User: The target is an acetyltransferase (GNAT) family protein from Actinomycetes.

Target sequence: MSVDVRLHHHDADQARRIVDELVSLYLAVYPDGGEFHSEDRYRRQLGGHMQAPGWELVTATAKGELVGYAYGFPLSAQTRWWSGIQQPVPAGFTQESGTRTFALSELLVRPSWQHRGIGRALHHELLGTRAEERSTLLADPDNFVAQAAYRSWGWRKITKLQPSWNGAPLYDVLTRPGGQLRSG

Starting minibinder sequence: MRRYTDKELREKLEEYLREVFPSLDGLSDEEMEEAVDKAEEILWRNGFPQGFELTEEEKREFEEWLRRR

Reply: All structures and binding effects here are predicted rather than measured, so they may be mistaken.

User: What does G47A do, in the binder loop after helix 3?

Reply: It ranks about the same as the parent and is not kept. Like the glycine, A47 hydrogen bonds through its backbone to target H49, and its methyl group adds contact with target F73 and W81. Meanwhile, binder L43 loses touch with target R80, and binder W44 with target G48, so the gains and losses may cancel.

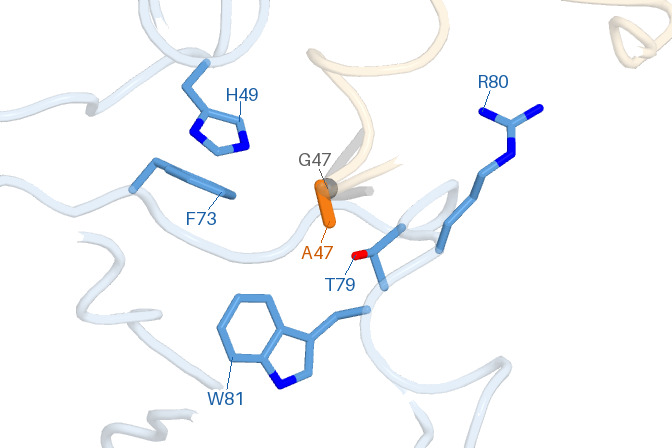
G47A is shown with target H49, F73, T79, R80 and W81, with the old residue in gray, the new one in orange and the target's residues in blue. Dashes in these pictures mark polar contacts in a single prediction; a bond that most other predictions lack is treated as absent in the text.

User: How about R2S, near the binder's N-terminus?

Reply: The ranking hardly moves, so R2 stays. The arginine only grazes target S164, and the serine only grazes target F36, suggesting a peripheral position. Elsewhere, binder D6 gains a salt bridge to target R41, while binder W44 loses contact with target G48.

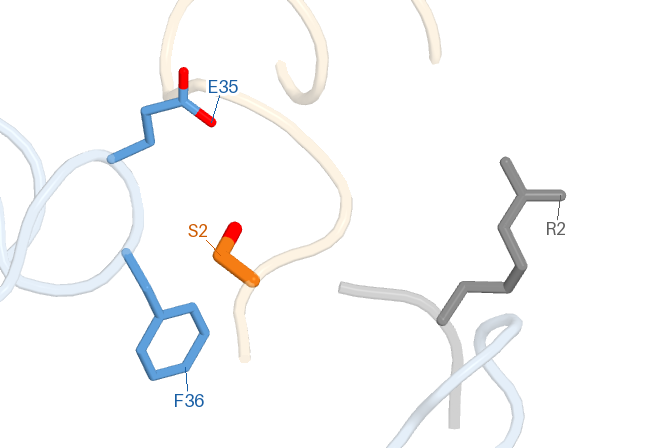
R2S is shown near target E35 and F36, with the old binder overlaid on the new pose.

User: And L43P, in helix 3?

Reply: This variant comes out level with the parent and is set aside. Both leucine and proline rest against target R80. Proline usually strains a helix, but may be tolerated here because the helix is near its end.

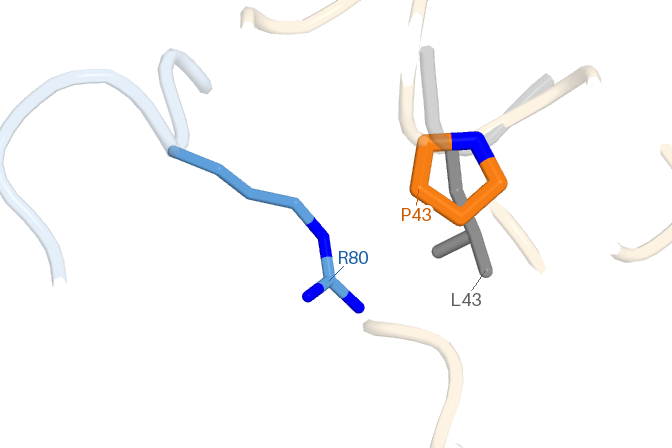
L43P is shown beside target R80.

User: What happens with E40P, a turn earlier in that helix?

Reply: It ranks far worse, and E40 is retained. The glutamate lies against target R44 and forms a salt bridge with it. The variant cannot be placed reliably on the target, so its contacts are unknown. Plausibly, proline both removes the charge pairing and distorts the helix that carries binder W44.

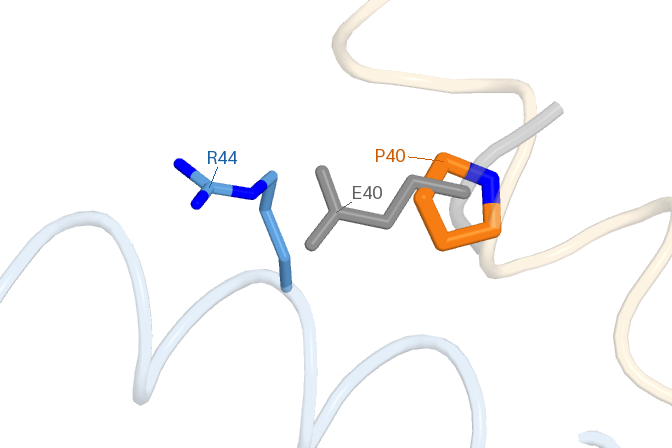
E40P is shown with target R44, with the variant overlaid on the parent's pose.

User: How does E58Y, in helix 4, fare?

Reply: It is computed to be roughly neutral, leaving the parent unchanged. The glutamate's salt bridge to target R80 gives way to tyrosine packing against target Q78. Binder L43 also loses contact with target R80, and binder Q50 with target S83. This salt bridge appears to be replaceable.

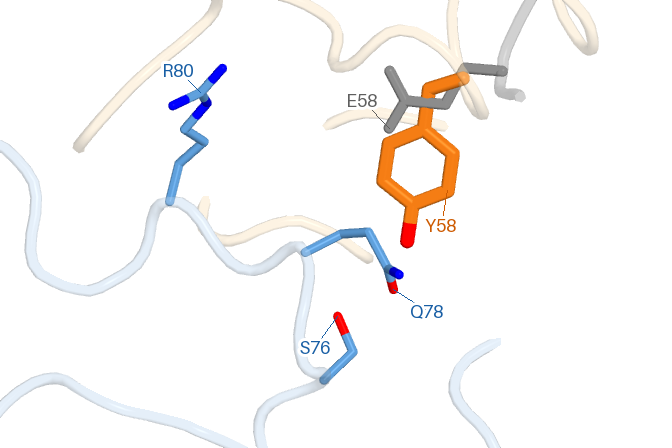
E58Y is shown with target S76, Q78 and R80.

User: What about W44L, back in helix 3?

Reply: That is a predicted loss, so W44 stays. The tryptophan spreads across target R44, Q45, G48, H49 and W165. The leucine variant has no dependable pose to compare, but its smaller side chain probably cannot span the surface that the broad indole ring covers.

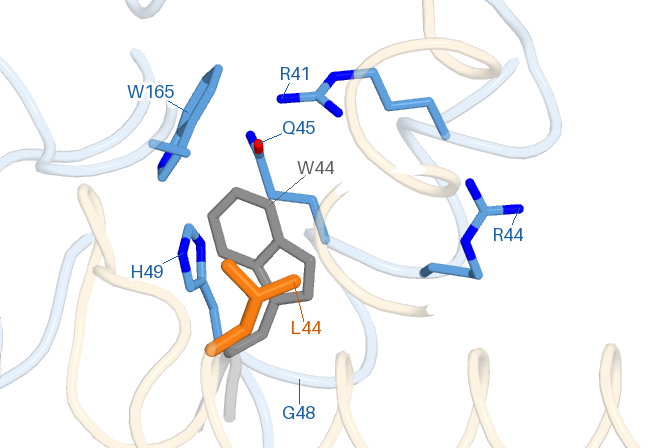
W44L is shown among target R41, R44, Q45, G48, H49 and W165.

User: What does F48M do, in the loop after that helix?

Reply: It ranks better and becomes the parent. The phenylalanine sits against target W81, L138 and W165. Methionine keeps both tryptophans and trades L138 for target P163, while binder Q50 gains a backbone hydrogen bond to target R80. Methionine suits such a nonpolar patch, and the gain may partly reflect how the surrounding loop settles.

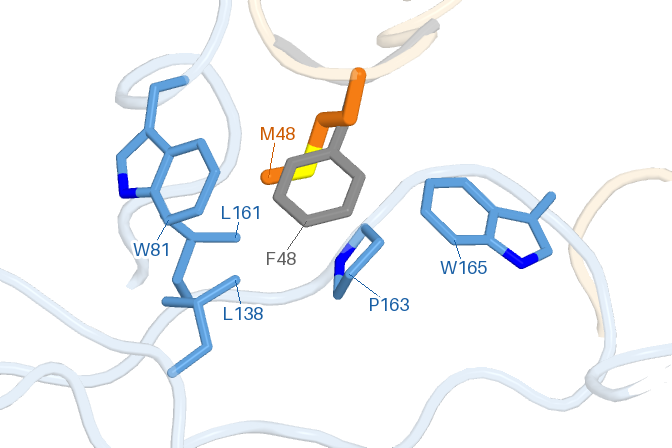
F48M is shown with target W81, L138, L161, P163 and W165.

User: And E41L, in helix 3?

Reply: It comes out ahead in the prediction and is carried forward with F48M. The glutamate packs against target Q51, whereas leucine only brushes target R44, G47, G48 and Q51. These light contacts do not explain the gain. One possibility is that an uncharged side chain is easier to shield from water than a glutamate without a charge partner.

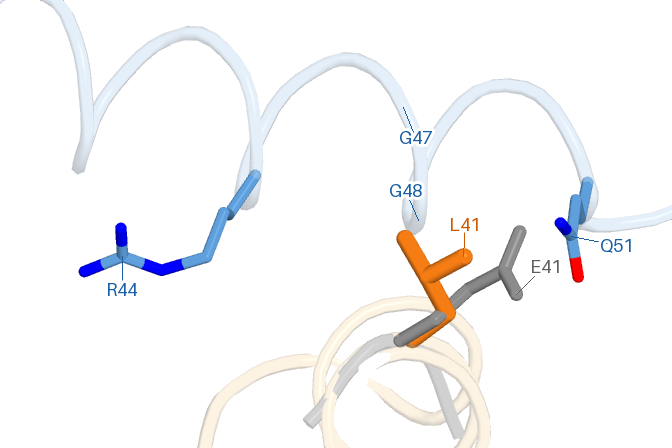
E41L is shown with target R44, G47, G48 and Q51.

User: How does Y4L, in the N-terminal loop, compare?

Reply: It ranks lower than the parent and is dropped. In the parent, the Y4 backbone hydrogen bonds to the backbones of target S164 and N166, and leucine keeps only the N166 pairing. Binder Q50 also loses a hydrogen bond to target S164, and binder D6 eases away from target E35, although binder M48 picks up contact with target P163. The tyrosine may help hold its backbone in position along the target loop.

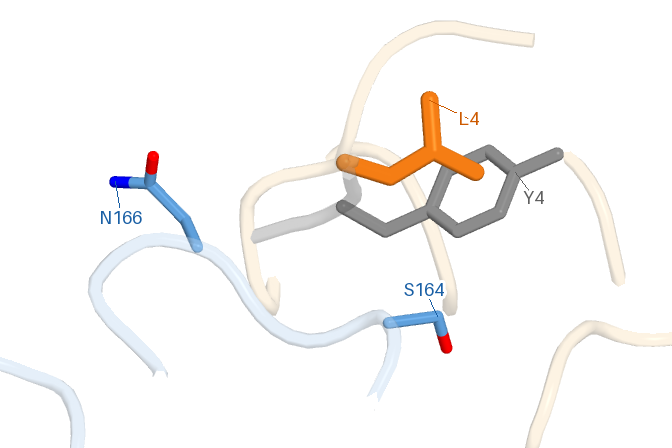
Y4L is shown beside target S164 and N166.

User: What happens with L43M?

Reply: This mutation is computed to be favorable, and it joins F48M and E41L in the parent. Methionine leans on target R80 just as leucine does. Elsewhere, binder L9 now reaches target W165, and binder P49 loses its backbone hydrogen bond to target S164. An unbranched side chain may let the binder seat differently, though the local contact alone does not account for the result.

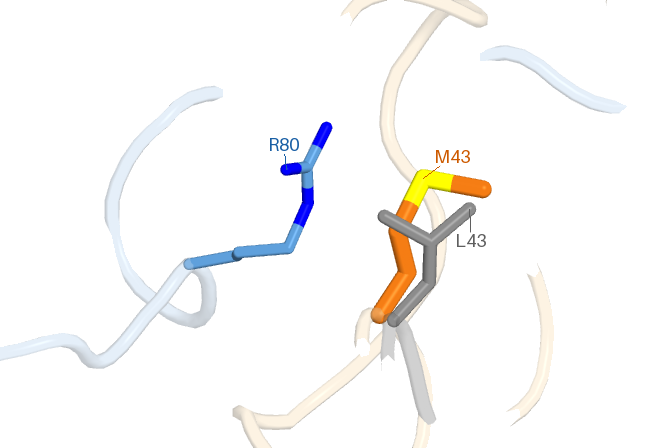
L43M is shown next to target R80.

User: What about M1H, at the start of the binder?

Reply: The prediction is essentially unchanged, and M1 remains. The methionine touches target Q162, while histidine only skims target N166. Giving up that packing at no clear cost suggests that the terminal side chain contributes little.

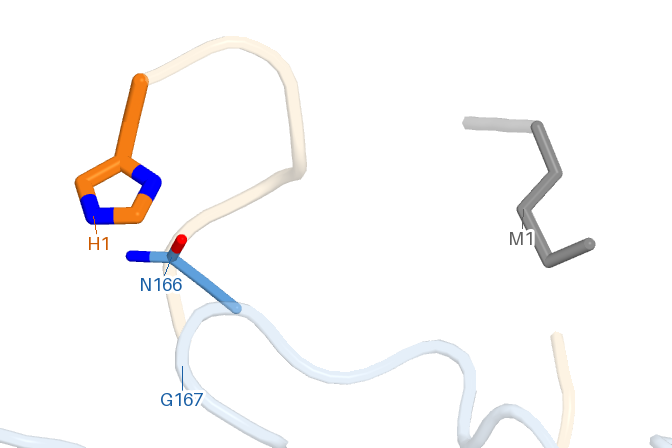
M1H is shown near target N166 and G167, with the old binder overlaid on the new pose.

User: How does M48Y fare?

Reply: It ranks alongside the parent, which keeps M48. There, methionine contacts target W81 and W165 and makes a backbone hydrogen bond to target R80. Tyrosine contacts the same tryptophans and hydrogen bonds to the backbone of target W81 instead, while binder W44 loses contact with target W165. An aromatic ring evidently can fit, so the earlier gain over phenylalanine is unlikely to be just a matter of size.

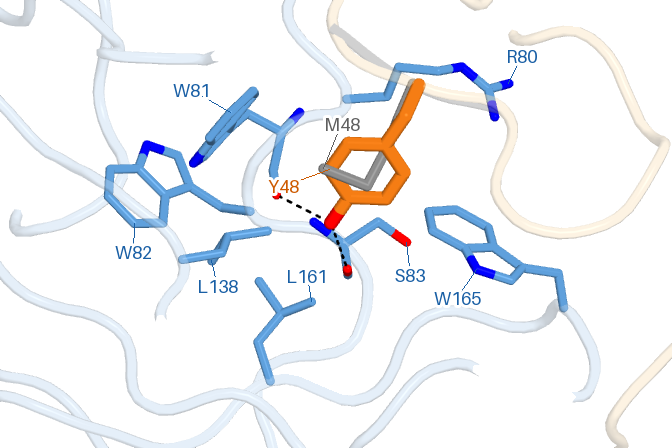
M48Y is shown with target R80, W81, W82, S83, L138, L161 and W165.

User: And D6K, in helix 1?

Reply: The result is a large predicted loss, so D6 stays. The aspartate forms a salt bridge with target R44 and a backbone hydrogen bond to target E35, despite sharing that residue's charge. Lysine loses both interactions. It touches target E35 and R41, but puts a positive charge near target R41 and R44, and repulsion is a likely cause of the drop. Binder R3 also loses its contacts with target N166 and A168, and binder L41 shifts from target Q51 to target G47.

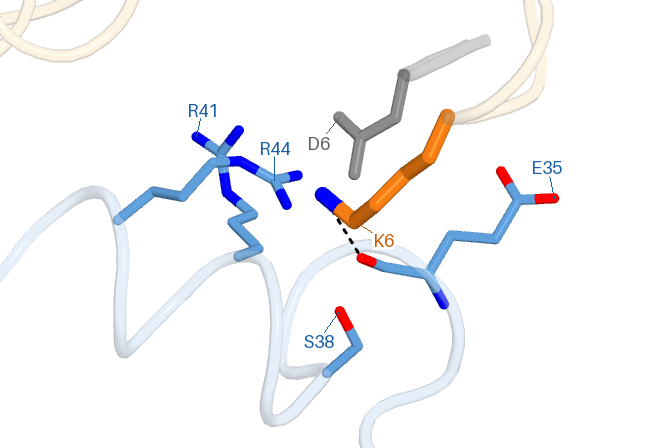
D6K is shown with target E35, S38, R41 and R44.

User: What does R2Q do?

Reply: It makes no appreciable difference to the ranking and is not adopted. Arginine and glutamine each make only glancing contact with target S164. As with serine, the binder seems not to need a positive charge here.

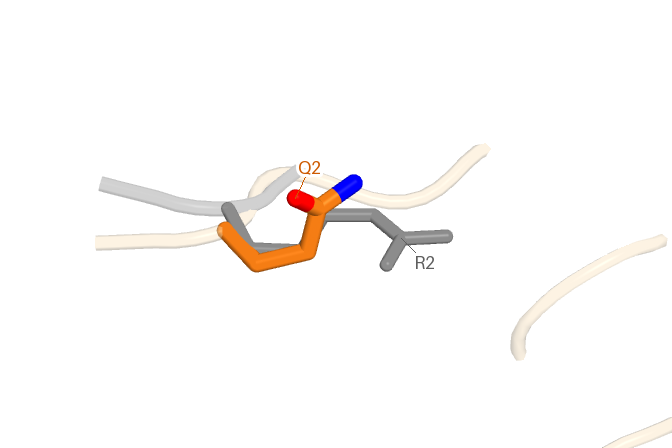
R2Q is shown with no target residue close enough to be drawn.

User: How about M43Q?

Reply: It comes out about even, so the parent keeps M43. Both side chains lie against target R80. Binder R3 trades target N166 and A168 for F36 and G167, binder Y4 adds packing against target N166, and the charge on binder D6 is no longer close to target E35. Since glutamine matches methionine, a long, unbranched shape may matter more here than hydrophobicity.

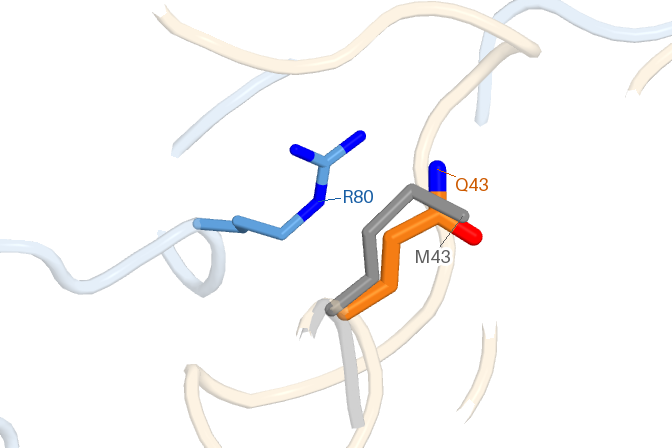
M43Q is shown beside target R80.

User: Which design ranks highest overall?

Reply: The one combining E41L, L43M and F48M, which ranks far better than the starting design in the prediction.

Final sequence: MRRYTDKELREKLEEYLREVFPSLDGLSDEEMEEAVDKAELIMWRNGMPQGFELTEEEKREFEEWLRRR

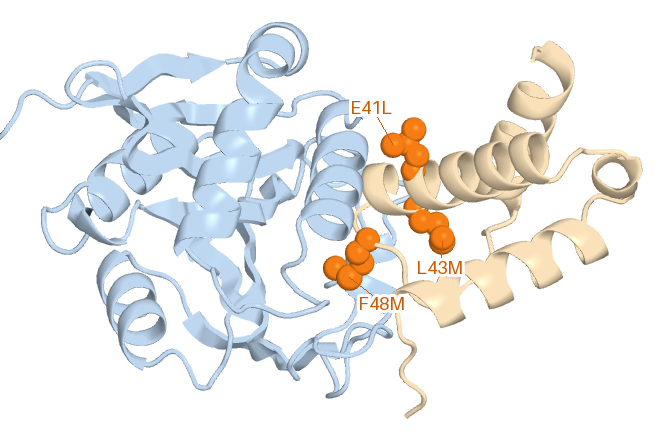
The whole final complex is shown with the target in pale blue, the binder in pale orange and the side chains changed by E41L, L43M and F48M as orange spheres.

User: What does this target want from a binder?

Reply: The predictions favor acidic side chains at binder positions 6 and 40, both paired with target R44, and a broad tryptophan at 44 that reaches from the target helix bearing R44 and H49 across to W165. The case for the acid at 40 is less certain, because proline changes the backbone as well as the charge. Tyrosine is preferred to leucine at binder position 4, where the backbone pairs with target S164 and N166. Binder N46 and Q50 add modelled hydrogen bonds around target R80, but no variant tests them.

The computed gains come from leucine in place of glutamate at binder position 41, near target Q51, and from methionines at 43, against target R80, and at 48, against target W81 and W165. Glutamine does about as well at 43, as does tyrosine at 48. Binder positions 1, 2, 47 and 58 tolerate the mutations tried without benefiting from them.

The predictions argue against a positive charge at binder position 6, proline at 40, and replacing the aromatic residue at either 4 or 44 with leucine.